# Fitting a minibinder to an opine dehydrogenase domain-containing protein

A tryptophan, set among leucines, tyrosines and scattered charges, marks this site on a bacterial opine dehydrogenase domain-containing protein. The binder is a helical miniprotein of 67 residues. Every structure and outcome here is a computer prediction, untested by experiment.

Target sequence: MNPIVHPPGVLLNAGRVERSRGEFYFYEEGVTPGVVKVIEGLDRERLALGAAYGIALTPVAEGFAKAGFGPRGDLWSVINGSRMLTALRAPGQLDTRWLTEDIPYGLATWTALAEKIGVEMPVARSLIALGSALLGRDFEAERRDLRALGIDNLPVESLARYLETGGKE

Starting binder: GRSRSYSFRERSEILARAVAFLARAGTPEGRKKAKKFLKYFLDGFDDDFDELLEEFEEFREEYQALQ

Structure prediction before any mutation:
């Protein structure tokens, strides 16, 4: 699972996935500079969400470099300097685990946590909405049924956090 | 198979319940572990799930012994 990269990459290449049945390199051909900007926007939202919960998260570009995929640098350079990533083929269809797992269990989990603590995640919400429309599924309903019940029961999301940080968020 | 692998759905459900338990315990250790488990969600399931589950079970056993 990689919710920061897979949903934006697949959704922004949806026509090509369908037209070519995944006959292209996902990162080398699909994760172009414009797609990288969307991924970076999503990662900023994830990092801000982590900070709001008092959790220091590793930026996606640094995480890829630490995993040994590519050279250290900005996200586009890390991806396109990696022989492993640039050889990866795209999914053959839009009904792929890269959406059907990464959206409900990744992005929708993040937006649920963000709602509890008052963090905005417009890129994440847009990707969830696009995936829902594209696949004819209601990922927000799936979130409510499977994960939001556990997350919604967290007793101290906003006020206790605020008091612990002194309101400086 | 039966090799102790968990699907992403299973891991998510288990950890969400664990976070709820850890937070509701109302102890500083419980809150600290709840943050660690929340990090697992935010990192895209990139940590060792079996270690987190073991930590939770140890916490739960000790907490229940004090009740």
């Amino acid at each position: 699972m990689n919710p920061i990269v897979h949903p934006p990459g697949v959704l922004l290449n949806a026509g090509r996935v369908e037209r070519s049945r995944g006959e292209f390199y996902f990162y080398e051909e699909g994760v172009t500079p414009g797609v990288v900007k969307v991924i970076e926007g999503l990662d900023r939202e994830r990092l801000a969400l982590g900070a709001a919960y008092g959790i220091a998260l590793t930026p996606v570009a640094e995480g890829f470099a630490k995993a040994g995929f590519g050279p250290r640098g900005d996200l586009w350079s890390v991806i396109n300097g990696s022989r492993m990533l640039t050889a990866l083929r795209a999914p053959g269809q839009l009904d792929t685990r890269w959406l059907t797992e990464d959206i409900p269990y990744g992005l929708a989990t993040w937006t649920a946590l963000a709602e509890k603590i008052g963090v905005e995640m417009p890129v994440a919400r847009s990707l969830i909405a696009l995936g829902s429309a594209l696949l004819g599924r209601d990922f927000e309903a799936e979130r409510r049924d499977l994960r939001a019940l556990g997350i919604d029961n967290l007793p101290v999301e906003s006020l206790a956090r605020y008091l612990e940080t002194g309101g400086k968020e | 198979g039966r090799s102790r692998s968990y699907s992403f759905r299973e891991r998510s459900e288990i950890l969400a319940r664990a976070v709820a338990f850890l937070a509701r315990a109302g102890t500083p250790e419980g809150r600290k572990k709840a943050k660690k488990f929340l990090k697992y969600f935010l990192d895209g399931f990139d940590d060792d799930f079996d270690e987190l589950l073991e930590e939770f079970e140890e916490f739960r056993e000790e907490y229940q012994a004090l009740q």

All changes are to the binder, and each design is compared with the parent sequence, the best one so far.

## Design 1

Are p.Lys39Gly, p.Phe41Leu and p.Leu42Ala predicted to harm or help the complex? They harm it. On the binder's second helix, Leu42 lies against target Leu49, Leu57 and Trp110, whereas alanine keeps only Leu57. Gly39 only grazes target Ile55 and Leu57, Leu41 loses target Thr109, and the binder moves. Lost nonpolar contact is the likely cost.

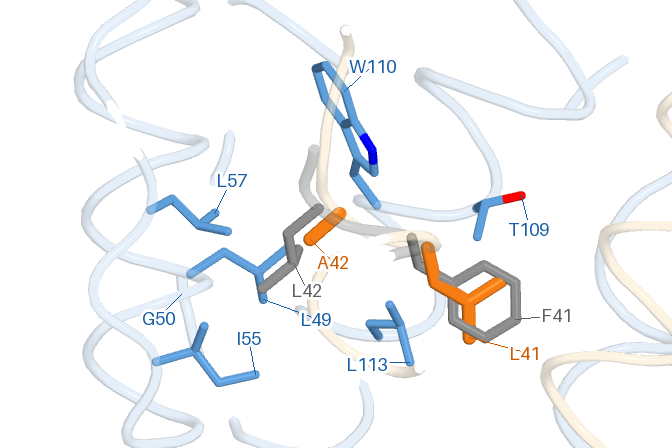
Changes p.Leu42Ala and p.Phe41Leu near target Leu49, Leu57 and Trp110, with old side chains gray, new ones orange and target residues blue. Each close-up shows one of several predicted models, with close polar atoms joined by dashes; the description keeps to bonds found in a majority of the models.

## Design 2

True or false: p.Ala20Lys with p.Ala23Ser is predicted to favor binding. False; the pair disfavors it. Both first-helix alanines brush target Leu154. Lys20 still does, while Ser23 skims target Leu159 and Tyr162. Polar groups may suit this greasy patch poorly.

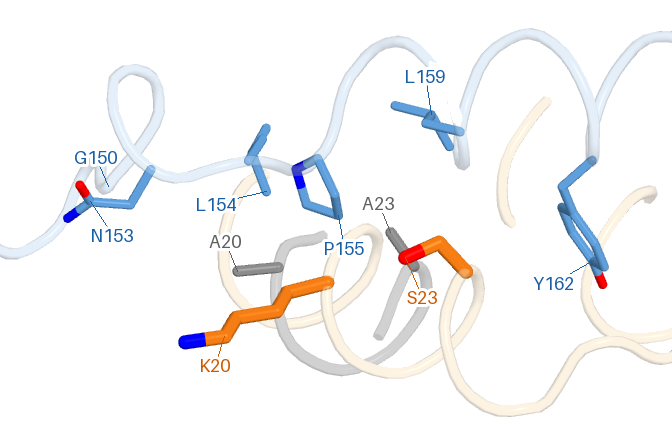
Changes p.Ala23Ser and p.Ala20Lys near target Leu154, Leu159 and Tyr162.

## Design 3

Would p.Ala23Val and p.Asp46Glu be worth keeping? Yes, predicted binding improves, and both enter the parent sequence. Val23 settles against target Leu159 and Tyr162, plausibly burying surface that alanine cannot reach. Glu46, in a binder loop, adds only a glancing contact with target Met1.

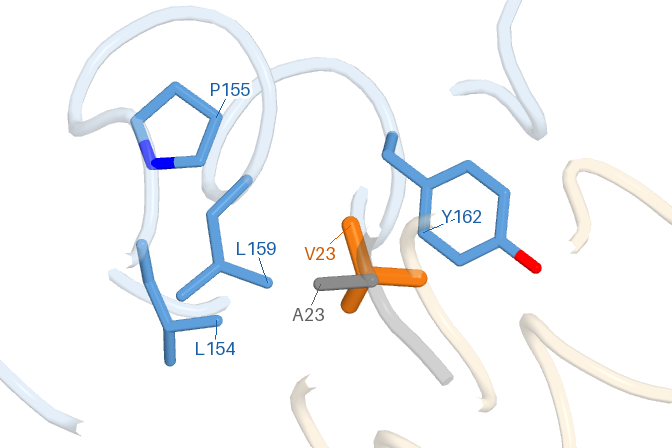
Change p.Ala23Val beside target Leu154, Leu159 and Tyr162.

## Design 4

Weaker or stronger: the modelled complex with p.Val23Ile, p.Asp43Tyr and p.Glu46Leu? Neither, so the parent sequence stays. Tyr43 trades aspartate's salt bridge with target Arg46 for contact with target Leu57 and hydrogen bonds to target Thr58. The binder repositions, with Ile23 and Leu46 making no lasting contact. Gains and losses may cancel.

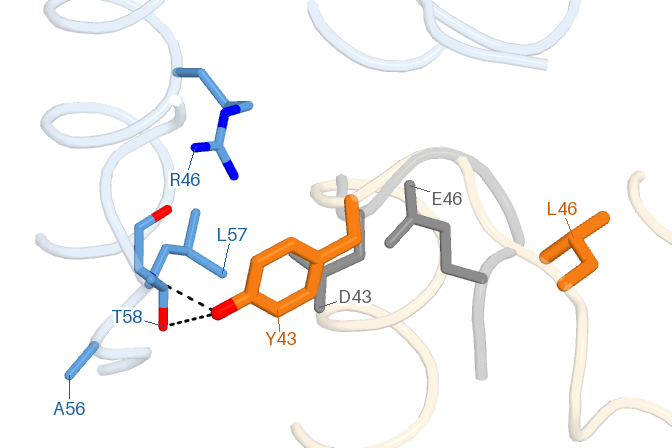
Changes p.Asp43Tyr and p.Glu46Leu with target Arg46, Leu57 and Thr58, the old binder overlaid on the new pose.

## Design 5

Do p.Ala16Val, p.Arg31Tyr, p.Ala34Arg and p.Glu46Ala help or harm the modelled complex? They harm it. Arg31, in the second helix, contacts target Tyr162 and Leu163 and hydrogen-bonds to Tyr162; tyrosine keeps only the Tyr162 contact. Val16 retains target Leu149, positions 34 and 46 lose faint contacts, and the binder shifts. Losing arginine's grip may contribute.

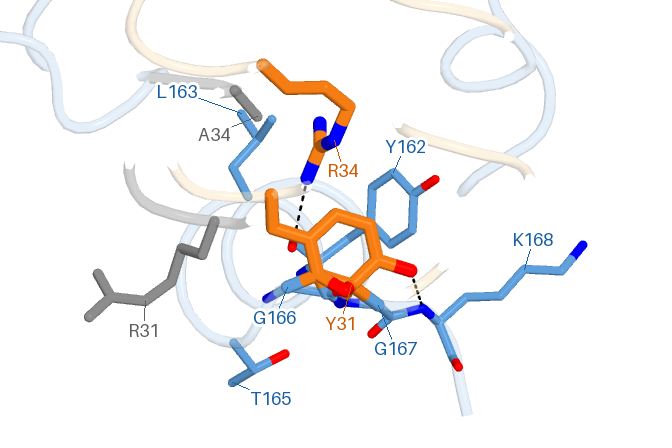
Changes p.Arg31Tyr and p.Ala34Arg near target Tyr162 and Leu163.

## Design 6

True or false: p.Glu13Asp, p.Arg24Ala and p.Leu42Trp together should favor binding. False; predicted binding falls sharply. In the parent sequence, Glu13 meets target Leu149, Arg24 grazes target Asn153, and Leu42 nestles beside target Trp110. The variant has no reliable placement, so its contacts are unknown. Tryptophan may be too bulky for leucine's pocket.

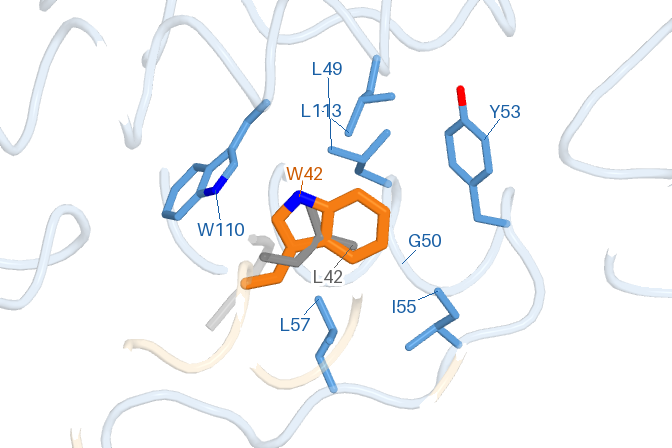
Change p.Leu42Trp among target Leu49, Leu57 and Trp110.

## Design 7

If p.Ala20Ile and p.Leu38Lys were adopted, would they be worth keeping? No, predicted binding declines steeply. Ala20 lies near target Leu154, and second-helix Leu38 rests on target Ile55. The variant cannot be placed with confidence. Burying lysine's charge among nonpolar residues is one plausible cause, and crowding by Ile20 is another.

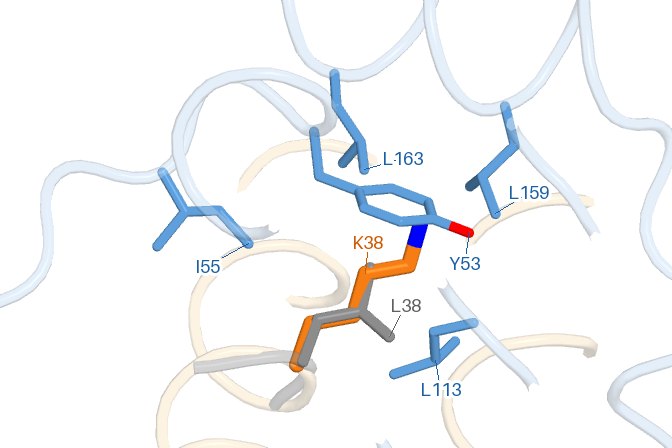
Change p.Leu38Lys near target Tyr53, Ile55 and Leu113, with the variant overlaid on the earlier pose.

## Design 8

Is predicted binding weaker or stronger with p.Arg31Gln, p.Lys39Ala, p.Leu42Ile and p.Glu46Val? Weaker. Gln31 loses target Leu163 and the hydrogen bond to target Tyr162, while Ala39 loses target Leu57. Ile42 stays in the pocket, its backbone bonding to target Trp110 instead of Arg46, and Val46 still skims target Met1. No single change can be blamed.

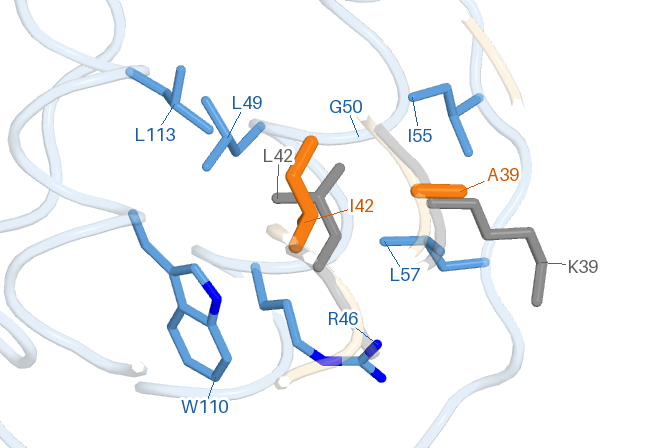
Changes p.Leu42Ile and p.Lys39Ala near target Ile55, Leu57 and Trp110.

## Design 9

Is p.Lys35Ala with p.Leu42Phe expected to harm or help the complex? The pair is harmful. Ala35 gives up lysine's hydrogen bonds to the backbone of target Gly54 and Leu163. Phe42 keeps leucine's partners and adds target Ile55 and Leu113, so touching more residues does not guarantee a better fit.

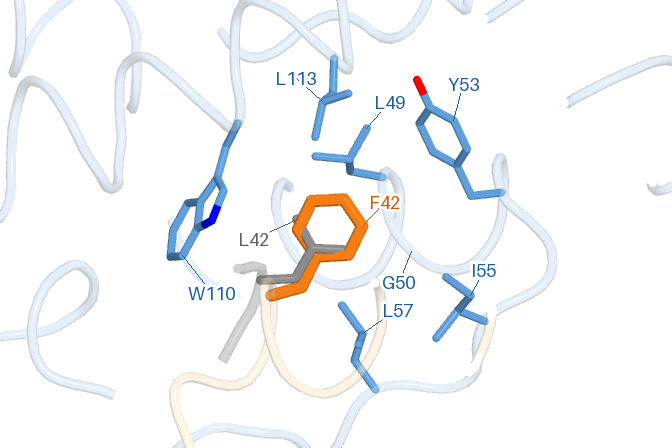
Change p.Leu42Phe among target Leu49, Ile55, Trp110 and Leu113.

## Design 10

True or false: p.Lys35Glu and p.Glu46Arg are expected to favor binding. False; it is essentially unaffected, and neither is kept. Glu35 still leans on target Ile55 but cannot donate lysine's hydrogen bonds, while binder Arg46 merely brushes target Met1 and Asn2. New first-helix contacts, including one with target Leu159, may compensate.

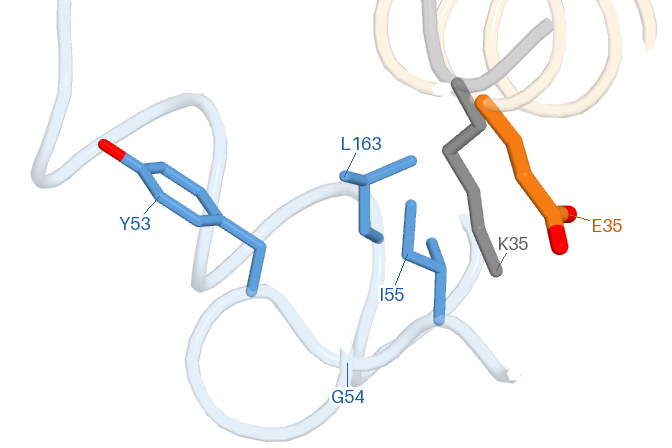
Change p.Lys35Glu beside target Gly54, Ile55 and Leu163.

## Design 11

Are p.Pro28Glu and p.Asp43Glu worth adopting? Yes, modelled binding improves, and both carry forward. Glu43 preserves the salt bridge with target Arg46 and, being one carbon longer, also reaches target Leu57 and the backbone of Thr58. Position 28 stays clear of the target, although an indirect effect on the second helix is possible.

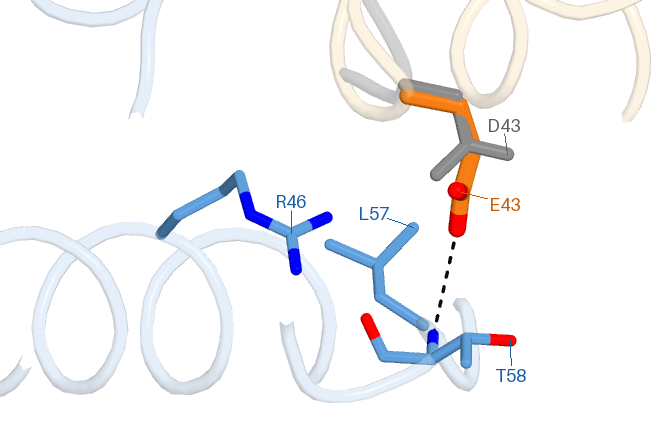
Change p.Asp43Glu with target Arg46, Leu57 and Thr58.

## Design 12

Weaker or stronger: the predicted complex with p.Phe8Met, p.Ala16Leu, p.Phe41Ile and p.Leu66Ala? Stronger, and all four join the parent sequence. Flexible Met8 keeps target Glu101 and Tyr105 and exchanges Met1 for Pro3 and Asp102. Leu16 spans target Leu149 and, newly, Ile151. Ile41 loses target Thr109, and position 66 remains outside the interface. A snugger first helix may explain the gain.

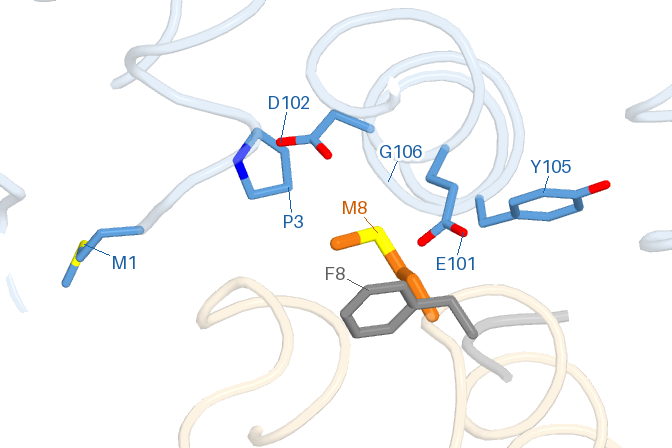
Change p.Phe8Met near target Pro3, Glu101, Asp102 and Tyr105.

## Design 13

Are p.Phe45Leu and p.Glu46Asp harmful or helpful in the prediction? Neither; they are roughly neutral and are not retained. Like phenylalanine, Leu45 only skims target Tyr105. Asp46 gains a hydrogen bond to the backbone of target Met1, but binder Glu43 loses its salt bridge, perhaps offsetting this.

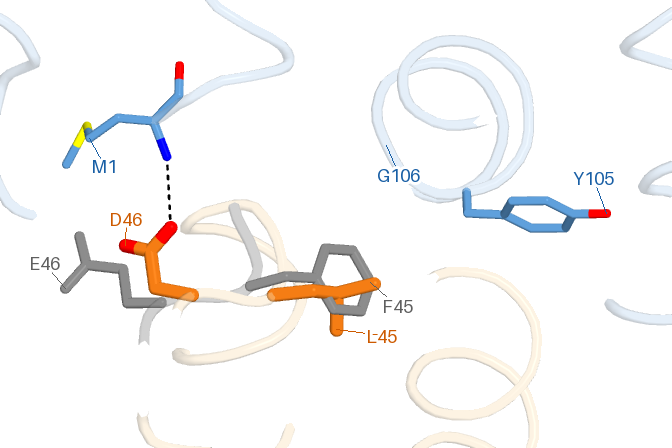
Changes p.Glu46Asp and p.Phe45Leu near target Met1 and Tyr105.

## Design 14

True or false: p.Glu13Gln with p.Leu38Phe would favor binding in the model. False; the pair strongly disfavors it. Gln13 keeps target Leu149, and Phe38 adds target Leu159 to leucine's partners Tyr53, Ile55 and Leu113. However, binder residues 19, 23 and 24 lose contacts, suggesting that the ring may wedge the first helix away.

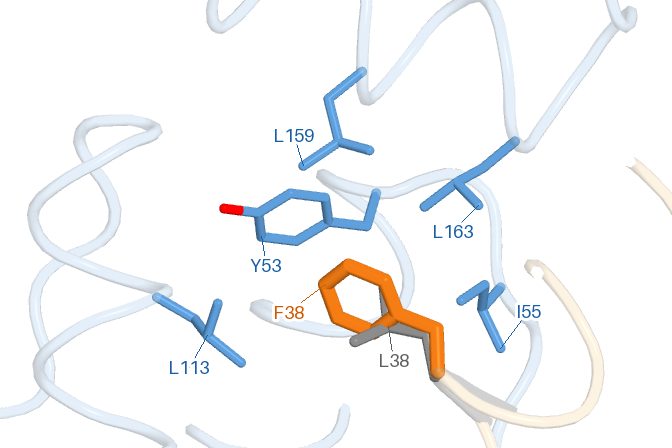
Change p.Leu38Phe among target Tyr53, Ile55, Leu113 and Leu159.

## Design 15

Would p.Val19Ile, p.Glu46Pro and p.Glu61Arg be worth keeping? Yes, computed binding improves, and the parent sequence takes all three. Ile19 meets target Ile151 as valine does, perhaps more fully, and binder Glu13 gains contact with target Arg144. Pro46 and third-helix Arg61 make no persistent contact, so the contacts leave much of the gain unexplained.

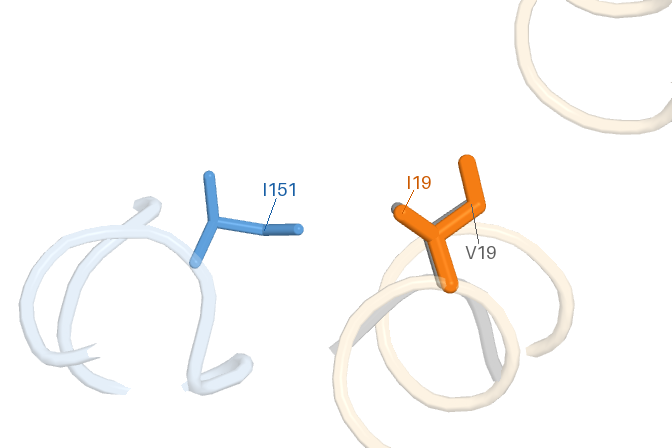
Change p.Val19Ile beside target Ile151.

## Design 16

Is the binder predicted to hold more weakly or more strongly with p.Arg24Tyr and p.Leu38Pro? Much more weakly. Tyr24 keeps arginine's contacts with target Leu154 and Pro155 and its bond to the Asn153 backbone, but not to that side chain. Pro38 loses target Ile55 and, lacking a backbone NH, may also distort the second helix.

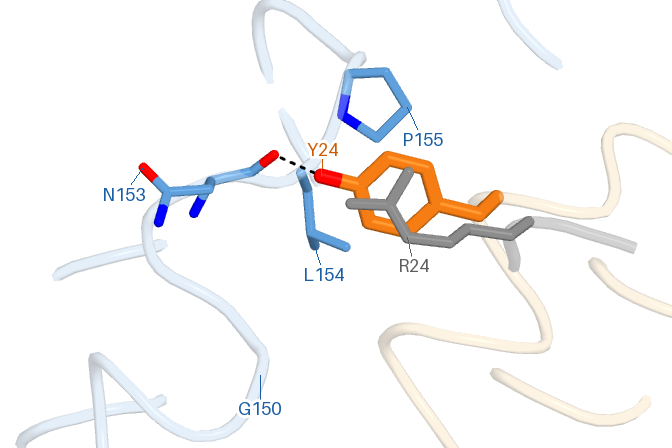
Change p.Arg24Tyr near target Asn153, Leu154 and Pro155.

## Design 17

Do p.Lys35Gln and p.Leu38Ala harm or help the predicted complex? They harm it severely. Gln35 preserves lysine's links to target Gly54 and Ile55. Ala38 loses target Tyr53 and only grazes Ile55, and binder residues 13, 19 and 20 lose contacts too. A gap left by removing leucine is the likelier cause.

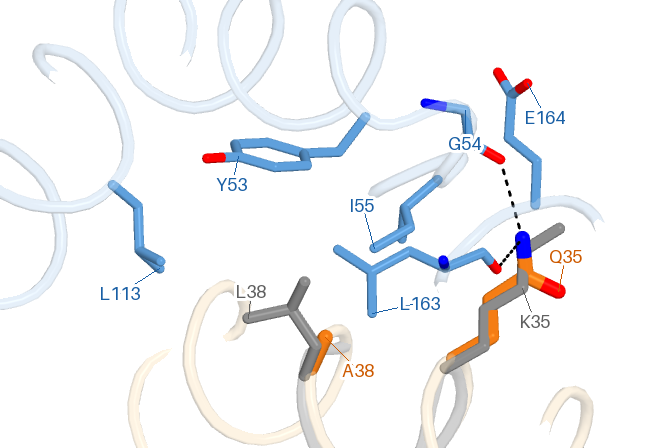
Changes p.Lys35Gln and p.Leu38Ala near target Tyr53, Gly54 and Ile55.

## What this target wants from a binder

Design 15 is the best overall, with a confidently modelled interface and far better predicted binding than the start.

Final binder: GRSRSYSMRERSEILLRAIAFLVRAGTEEGRKKAKKFLKYILEGFPDDFDELLEEFEEFRREYQAAQ

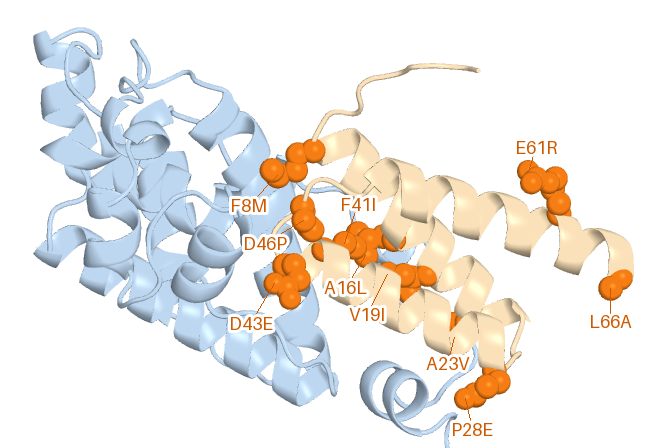
The whole final complex, with the target pale blue, the binder pale orange and side chains that differ from the start as orange spheres.

The predictions favor two binder leucines: Leu38 against target Tyr53 and Ile55, and Leu42 against target Leu49, Leu57 and Trp110. Every design replacing either fares worse, greatly so at 38, although other changes always accompany the replacement.

Along the first helix, they favor medium-sized nonpolar side chains: Met8 by target Tyr105, Leu16 and Ile19 by target Ile151, and Val23 by target Leu154 and Tyr162.

Long polar side chains suit the edges. Binder Glu13 and Glu43 pair with target Arg144 and Arg46, respectively, while binder Arg24, Arg31 and Lys35 donate hydrogen bonds to the target backbone. Binder position 46 appears tolerant.

The predictions argue against shrinking either leucine or replacing it with an aromatic ring, against charge or proline at 38, and, more tentatively, against polar residues at 20 and 23 or giving up Arg31.